# Design review: a minibinder against PTS lactose/cellobiose transporter subunit IIA

The starting design was an 82-residue minibinder that laid its second and third helices against a largely helical face of the target, PTS lactose/cellobiose transporter subunit IIA from Pectobacteriaceae. Every structure and outcome here reflects how a prediction model saw the interface, not a laboratory measurement.

Target sequence: MDVETRMIELIVKSGETRSCSMEALRSARRGEWEQVDQLLKMAAMALSKAQLIQKRFIGGQDKEKTPLDLIVVHAQDHLMNAILCRELAEEIIALRKEVCGVK

Starting binder sequence: SPVEREADAGSERLLAALQELLAQVQRDPPDTVAGRARVVDRLLELLREQNRIQAAANTPRVRATRKSIIRVMVTILELIYQ

Co-folded model of the target and the binder:
């Protein structure tokens, strides 16, 4: 599988992570706690797949040095944003659960 | 050759389909997880087809069209994920 295809898939999985994290926040605001749990699990699964793609890209290509290509940099930026978004969503949801008395 | 011309034409049709998808997303951006997933499924379908075309005949025209295809795919992903 070529670099461009791997980077598109990385952007896709990063976007899924972010999308599910944000919807989990919206579901938490609505008190839909079963939906929150499912969406956070989906976000974690998408992130795991994104990180696996990144690992395989580094392992498969980086015998010397990863080329500085705009799509590679762009895809890595999407992954970093997704990681932060998920971490913040989980903290905000945990706080909302505490405030609402949810276990 | 006929194989090469078919590959060139197929790749150009894929770019045109992708540009139409971009226009559709611009007019009616998805605002749900499911809606974004449908756009992504279409993107991945088109990417797989382009990869198959390139494997069959990797002409200079197919390579150049692929650059445009990737650029438009990234644009669509930016739009649906902000």
């Amino acid at each position: 599988m070529d670099v461009e295809t791997r980077m598109i898939e990385l952007i896709v999985k990063s976007g899924e992570t972010r999308s599910c994290s944000m919807e989990a926040l919206r579901s938490a605001r609505r008190g839909e706690w079963e939906q929150v749990d499912q969406l956070l699990k989906m976000a974690a699964m998408a992130l795991s797949k994104a990180q696996l793609i990144q690992k395989r890209f580094i392992g498969g290509q980086d015998k010397e040095k990863t080329p500085l290509d705009l799509i590679v940099v762009h895809a890595q930026d999407h992954l970093m944003n997704a990681i932060l978004c998920r971490e913040l969503a989980e903290e905000i949801i945990a706080l909302r659960k505490e405030v609402c008395g949810v276990k | 050759s006929p194989v090469e011309r078919e590959a060139d034409a197929g790749s150009e049709r894929l770019l045109a389909a992708l540009q139409e998808l971009l226009a559709q997303v611009q007019r009616d951006p998805p605002d749900t997880v499911a809606g974004r997933a449908r756009v992504v499924d279409r993107l991945l379908e088109l990417l797989r087809e382009q990869n198959r075309i390139q494997a069959a005949a990797n002409t200079p025209r197919v390579r150049a069209t692929r650059k445009s295809i990737i650029r438009v795919m990234v644009t669509i992903l930016e739009l649906i994920y902000q």

On binder helix 2, Arg36 and Asn51 formed hydrogen bonds to target Ser19 and Thr5, respectively. Between them, Val40 rested on target Val12, and Leu47 on target Thr5 and Ile8. On helix 3, Arg66 formed salt bridges with target Asp2 and Glu4, Ile70 lay against target Glu4 and Ile71, and Val74 met target His74. Leu77 covered target Ile8, Ile11 and Val12, while Glu78 engaged target His78. In the binder's terminal loop, Tyr81 lay across target Gly15, Glu16 and Ser19, with a backbone hydrogen bond to target Arg18.

Each design was compared with the reference, meaning the best design up to that point.

## The middle of helix 2 and the target histidines

The first design made the substitution L44M, replacing a helix 2 leucine that had no consistent contact with the target. It outperformed the starting design in silico and became the reference. Met44 reached target Glu9, and binder Val33 gained a contact with target Cys20. The longer, more flexible methionine probably spanned a gap that leucine could not.

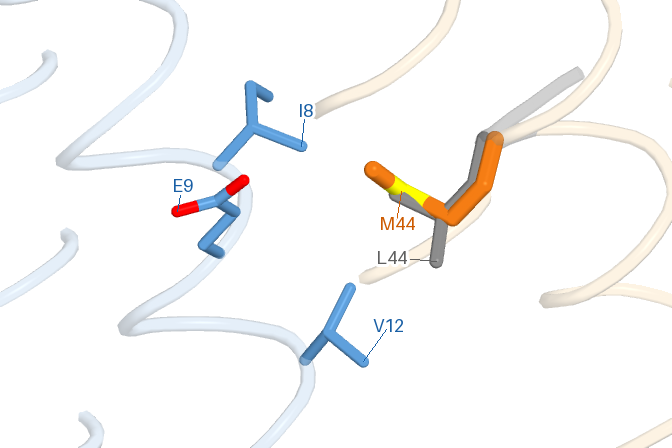
L44M beside target Ile8, Glu9 and Val12, with the old side chain in gray, the new one in orange and target residues in blue. Throughout, dashed lines are the polar contacts of just the one model drawn; the text goes by what most predictions agree on, which may be fewer bonds.

E78Q put a neutral amide in place of the carboxylate that hydrogen-bonded to target His78. This design was inferior by the score and was dropped. Gln78 only grazed target His74 and His78, and binder Val33 lost target Cys20. Since the two side chains are almost the same size, the result suggested a preference for an acidic partner at these histidines.

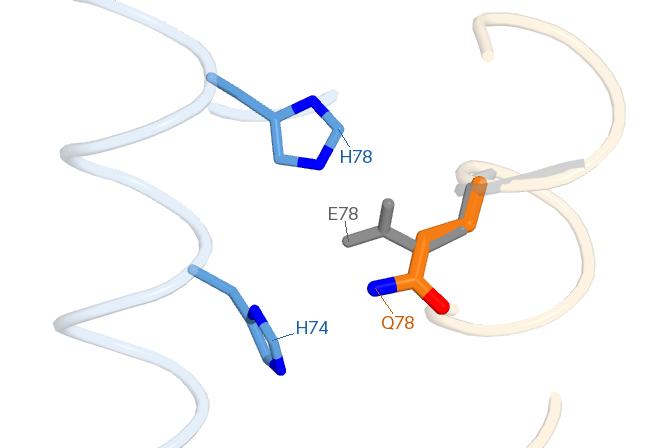
E78Q with target His74 and His78.

## The patch around target Ile8

Binder Ile70 lay against target Glu4 and Ile8 in the reference, and the next design carried I70H. It underperformed by a wide margin in silico. The model could not place the binder with confidence, so no new contacts could be assigned. A flat, polar ring may have been a poor fit for space occupied by a branched hydrocarbon.

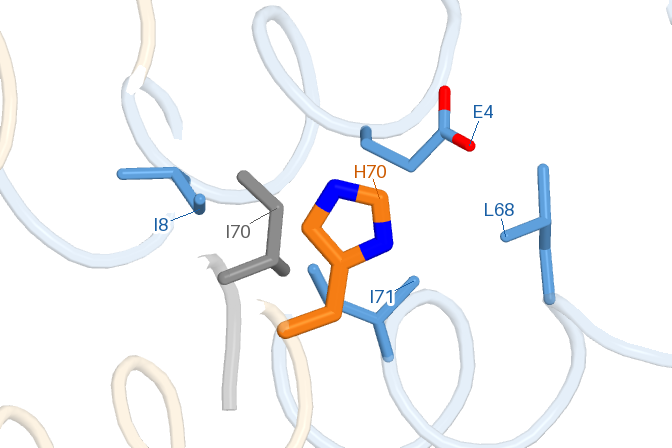
I70H with target Glu4, Ile8, Leu68 and Ile71.

L47H brought histidine to helix 2, where leucine had touched target Thr5 and Ile8. By the score, the result was far inferior to the reference. His47 stayed against Thr5 and added a hydrogen bond to it, but neither this residue nor binder Leu77 still contacted target Ile8. The polar bond apparently did not repay the lost hydrophobic packing.

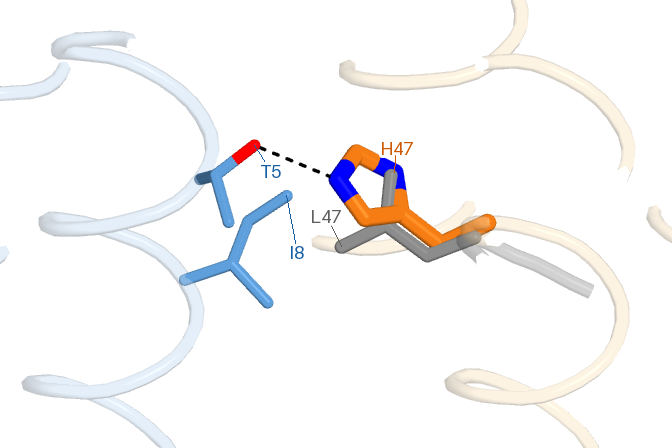
L47H with target Thr5 and Ile8.

L77K replaced the leucine seated on target Ile8, Ile11 and Val12. The design underperformed heavily in silico, leaving L44M as the only substitution carried forward so far. No reliable arrangement of the complex emerged. The likely difficulty was the cost of stripping water from a charged amine among nonpolar side chains.

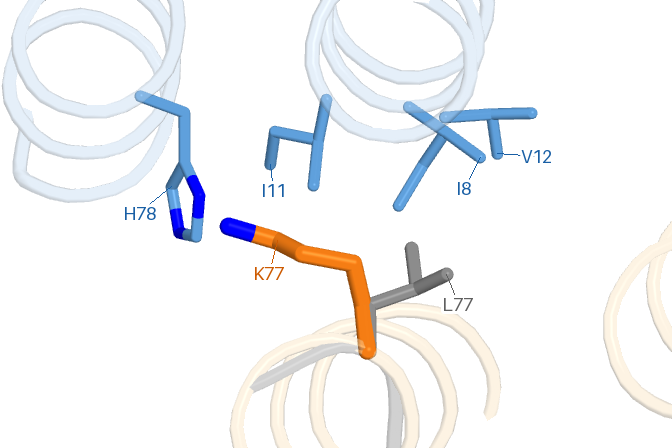
L77K laid onto the earlier design's pose, with target Ile8, Ile11, Val12 and His78.

## Along helix 3 and into the terminal loop

E78D shortened the side chain bonded to target His78 by one methylene while keeping its charge. This design was far superior by the score, making L44M/E78D the reference. Asp78 hydrogen-bonded to both target His74 and His78 and also rested against His74. Elsewhere, binder Ile70 lost target Ile8 and binder Tyr81 lost target Glu16. Read alongside E78Q, the result suggested that both charge and reach mattered, with the shorter acid better placed to engage both rings.

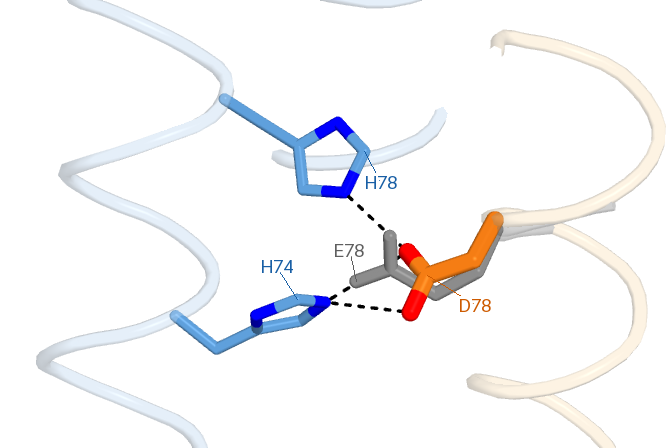
E78D with target His74 and His78.

Y81H exchanged the loop tyrosine, which then lay on target Gly15 and made a backbone hydrogen bond to target Arg18. In silico it greatly underperformed the reference. His81 kept both interactions, while target Ile8 regained binder Ile70 and lost binder Met73. These changes did not readily explain so large a drop, although the smaller ring may have covered the surface at glycine less fully.

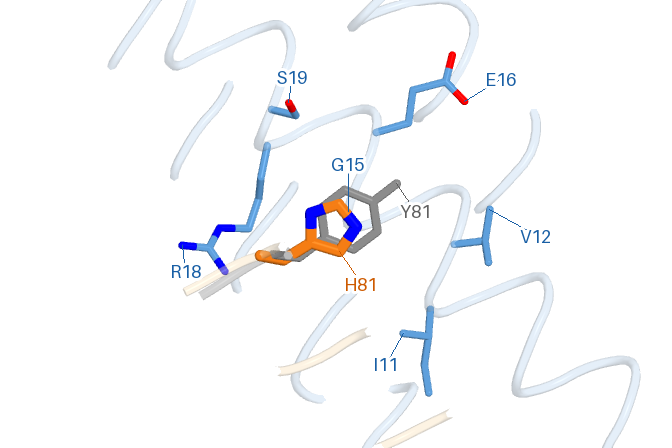
Y81H with target Ile11, Val12, Gly15, Glu16, Arg18 and Ser19.

Binder Arg66 formed a salt bridge with target Asp2 and a hydrogen bond to target Thr5 before the substitution R66T. The threonine design proved much inferior by the score, and its placement on the target was uncertain. Short and uncharged, threonine presumably could not replace arginine's reach toward the target's acidic N-terminal end.

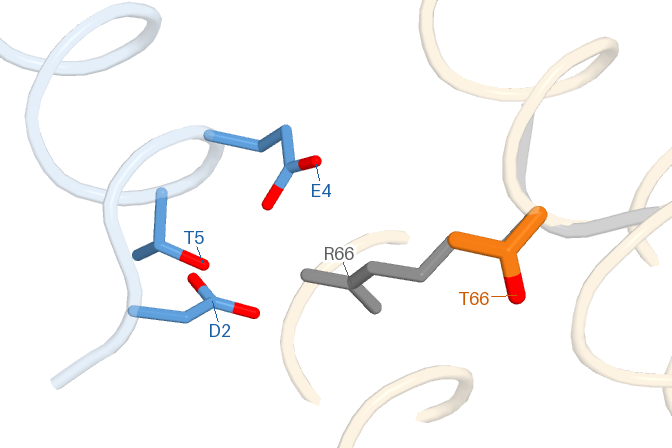
R66T laid onto the earlier design's pose, with target Asp2, Glu4 and Thr5.

I70S put a small hydroxyl side chain where isoleucine leaned on target Glu4. It underperformed sharply in silico, and L44M/E78D remained the reference. Ser70 hydrogen-bonded to Glu4, but binder Leu77 lost target Ile8. Together with I70H, this pointed to a need for nonpolar bulk at position 70.

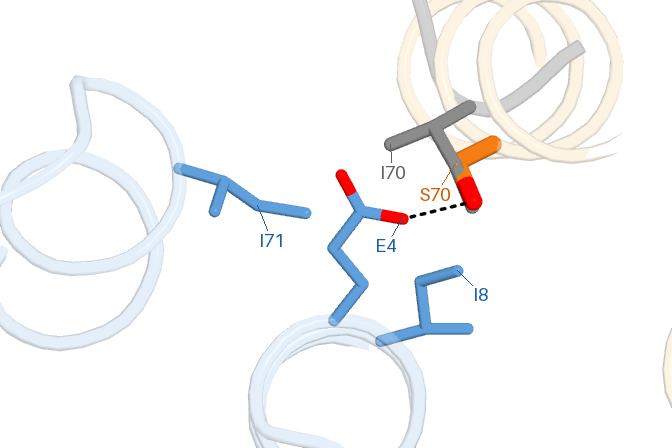
I70S with target Glu4, Ile8 and Ile71.

## Two sides of target Val12

V40A trimmed the helix 2 valine that rested on target Val12. The design outperformed the reference in silico, and V40A/L44M/E78D was carried forward. Ala40 still touched Val12. Binder Ile70 and Tyr81 recovered target Ile8 and Glu16, respectively, while binder Met73 lost Ile8. The smaller residue may have let the helices settle more comfortably, and alanine's greater helix propensity could also have helped.

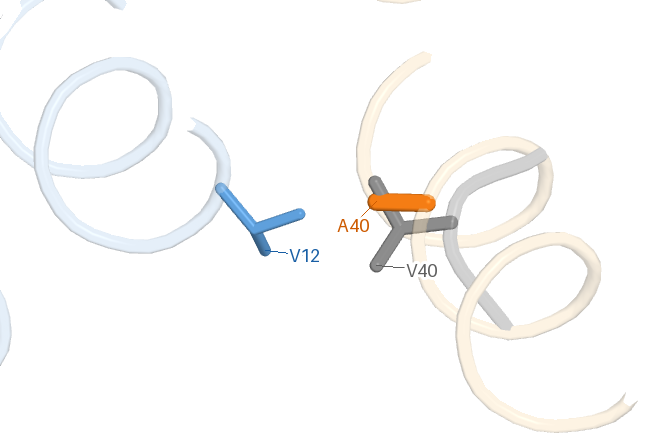
V40A with target Val12.

L77E introduced an acid where binder leucine covered target Ile8, Ile11 and Val12. By the score it was far inferior. Glu77 retained Ile11 and Val12 but no longer reached Ile8. As with lysine, a charge on this hydrophobic patch was the probable cause, whatever its sign.

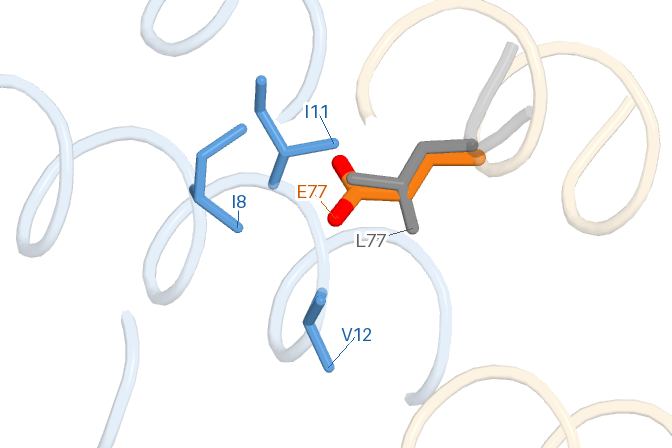
L77E with target Ile8, Ile11 and Val12.

## The terminal loop and the faces of helix 3

In this reference, binder Tyr81 lay across target Gly15, Glu16 and Ser19 and kept its backbone bond to target Arg18. Y81N replaced its ring with a short amide, and the design underperformed badly in silico. Asn81 preserved the backbone bond but touched target His78 instead of the tyrosine's three packing partners, while binder Asp78 stopped packing against target His74. The backbone bond alone seemed insufficient without a broad side chain over the target helix.

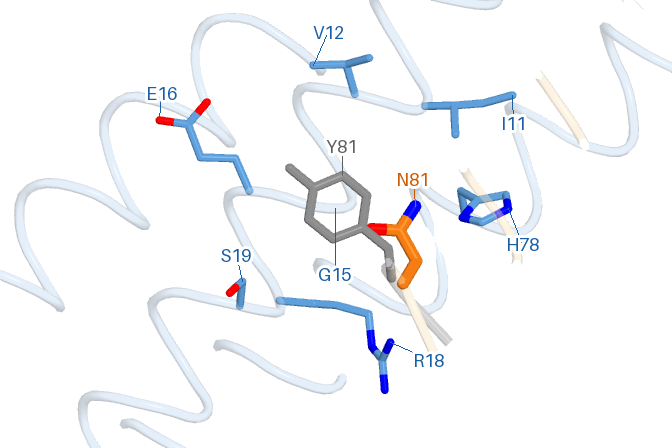
Y81N with target Ile11, Val12, Gly15, Glu16, Arg18, Ser19 and His78.

R71T altered a helix 3 arginine with no lasting target contact. The design was about level with the reference by the score and was not adopted. Thr71 likewise found no steady partner, and although binder Ile70 lost target Ile8, position 71 appeared to contribute little.

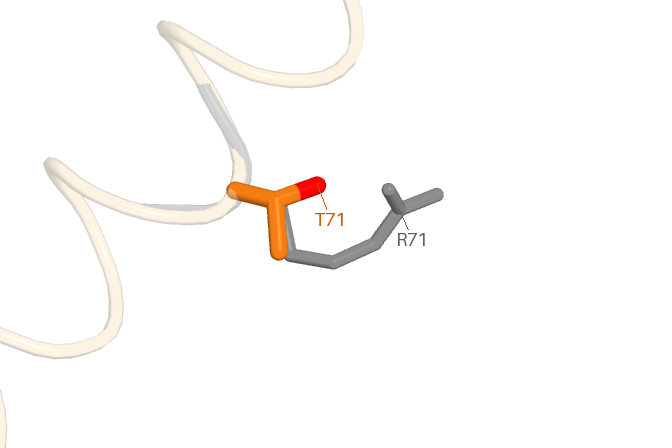
R71T, with no target residue close enough to be drawn.

Y81R placed a long, positively charged side chain where tyrosine covered target Gly15, Glu16 and Ser19. It was far inferior by the score, and the prediction gave no trustworthy binding geometry. Flexible arginine may have been unable to stand in for a rigid aromatic surface, even with target Glu16 nearby.

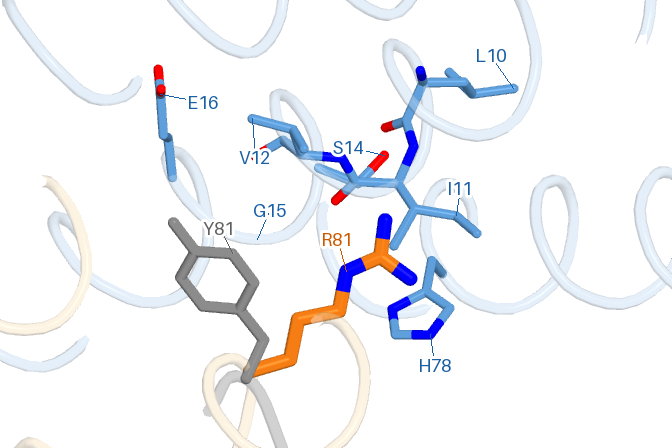
Y81R laid onto the earlier design's pose, with target Leu10, Ile11, Val12, Ser14, Gly15, Glu16 and His78.

Y81H was then made in the reference containing V40A, where tyrosine touched target Glu16 and Ser19 as well as Gly15. It underperformed in silico, plainly though less severely than in the earlier comparison. His81 kept the Gly15 packing and the backbone bond to target Arg18, adding hydrogen bonds to Ser19 and the Gly15 backbone. Binder Val33 also gained target Ser19. The extra polar contacts apparently did not make up for tyrosine's wider coverage.

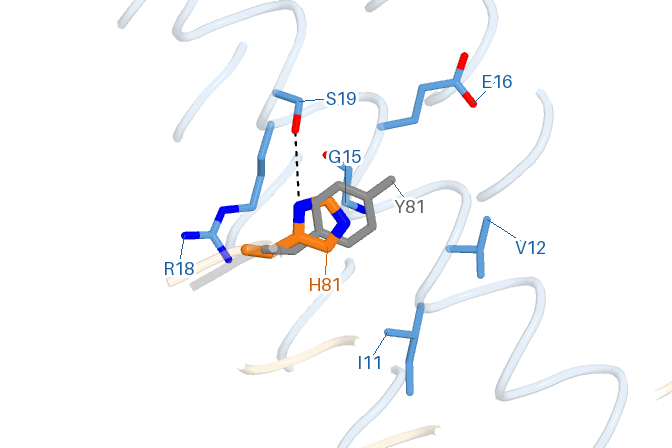
Y81H with target Ile11, Val12, Gly15, Glu16, Arg18 and Ser19.

Y81Q offered a longer amide in place of the same tyrosine over target Gly15, Glu16 and Ser19. The score placed it far below the reference. The binder shifted on the target, and Gln81 held no consistent contact. Binder Arg66 lost its bond to target Thr5, and binder Ile70 and Asp78 lost their packing against target Ile8 and His74, respectively. This suggested that tyrosine helped position the whole of helix 3.

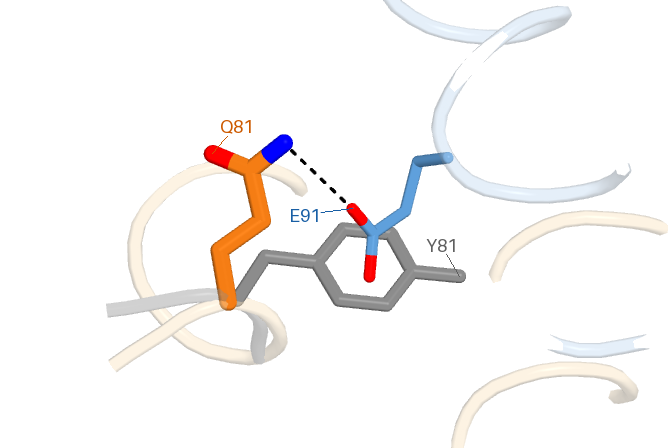
Y81Q with the old binder laid onto the new pose, and target Glu91 drawn.

L77Y set an aromatic ring where leucine met target Ile8, Ile11 and Val12. The design strongly underperformed in silico. Tyr77 touched the same residues, but binder Ala40 lost target Val12 and binder Tyr81 lost target Glu16. The larger ring probably propped neighboring parts of the interface apart, so size seemed to matter here as well as charge.

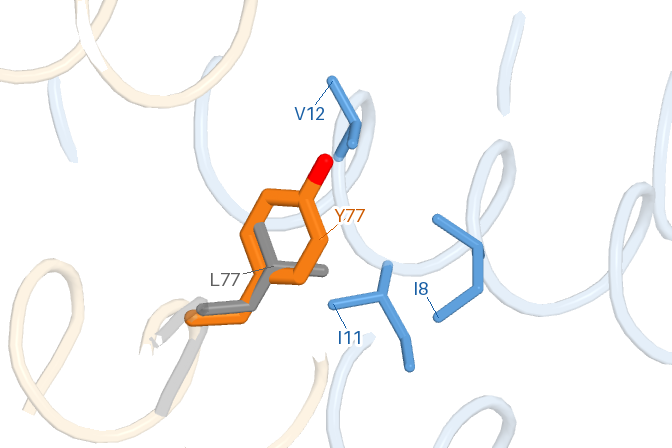
L77Y with target Ile8, Ile11 and Val12.

A64E added a charge on helix 3, at an alanine with no steady partner on the target. In silico it performed about as well as the reference, which was retained. Glu64 made no lasting contact either, and binder Ile70 lost target Ile8. The position probably lay too far outside the interface to have much effect.

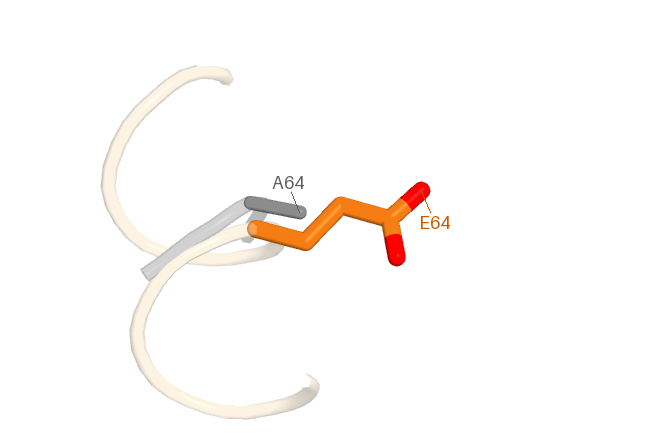
A64E, with no target residue close enough to be drawn.

## The interface as a whole

The best design of the series was V40A/L44M/E78D. It was far superior to the starting design by the score, and its interface was predicted with confidence.

Final binder sequence: SPVEREADAGSERLLAALQELLAQVQRDPPDTVAGRARVADRLMELLREQNRIQAAANTPRVRATRKSIIRVMVTILDLIYQ

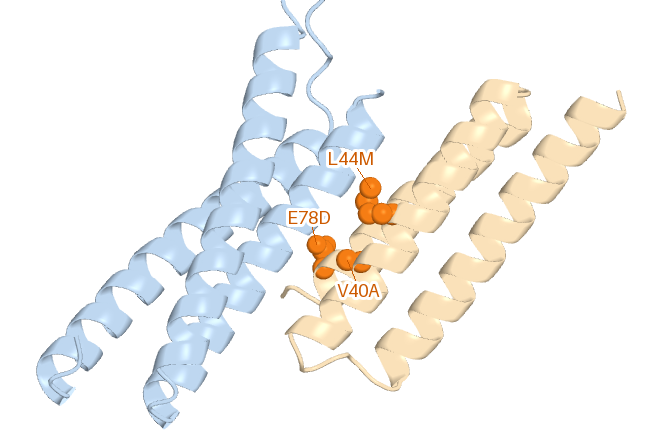
The whole final complex, with the target in pale blue, the binder in pale orange and the side chains that differ from the start as orange spheres.

The predictions favored an aliphatic center, with binder Leu47, Ile70 and Leu77 gathered around target Ile8, and Leu77 extending over target Ile11 and Val12. On helix 2, they preferred a small alanine at position 40 against target Val12 and a flexible methionine at 44 reaching target Glu9. Around that center, they favored a long, positive Arg66 by target Asp2 and Glu4, a short, acidic Asp78 at target His74 and His78, and the broad ring of Tyr81 over target Gly15, Glu16 and Ser19.

The changes to avoid, by these predictions, were polar or charged residues in the center, even ones that gained a hydrogen bond, along with a bulky ring at binder position 77, a short neutral residue at 66, an amide at 78, and histidine, asparagine, glutamine or arginine at 81. Binder positions 64 and 71 each tolerated the one substitution tried and looked like the freer places to vary.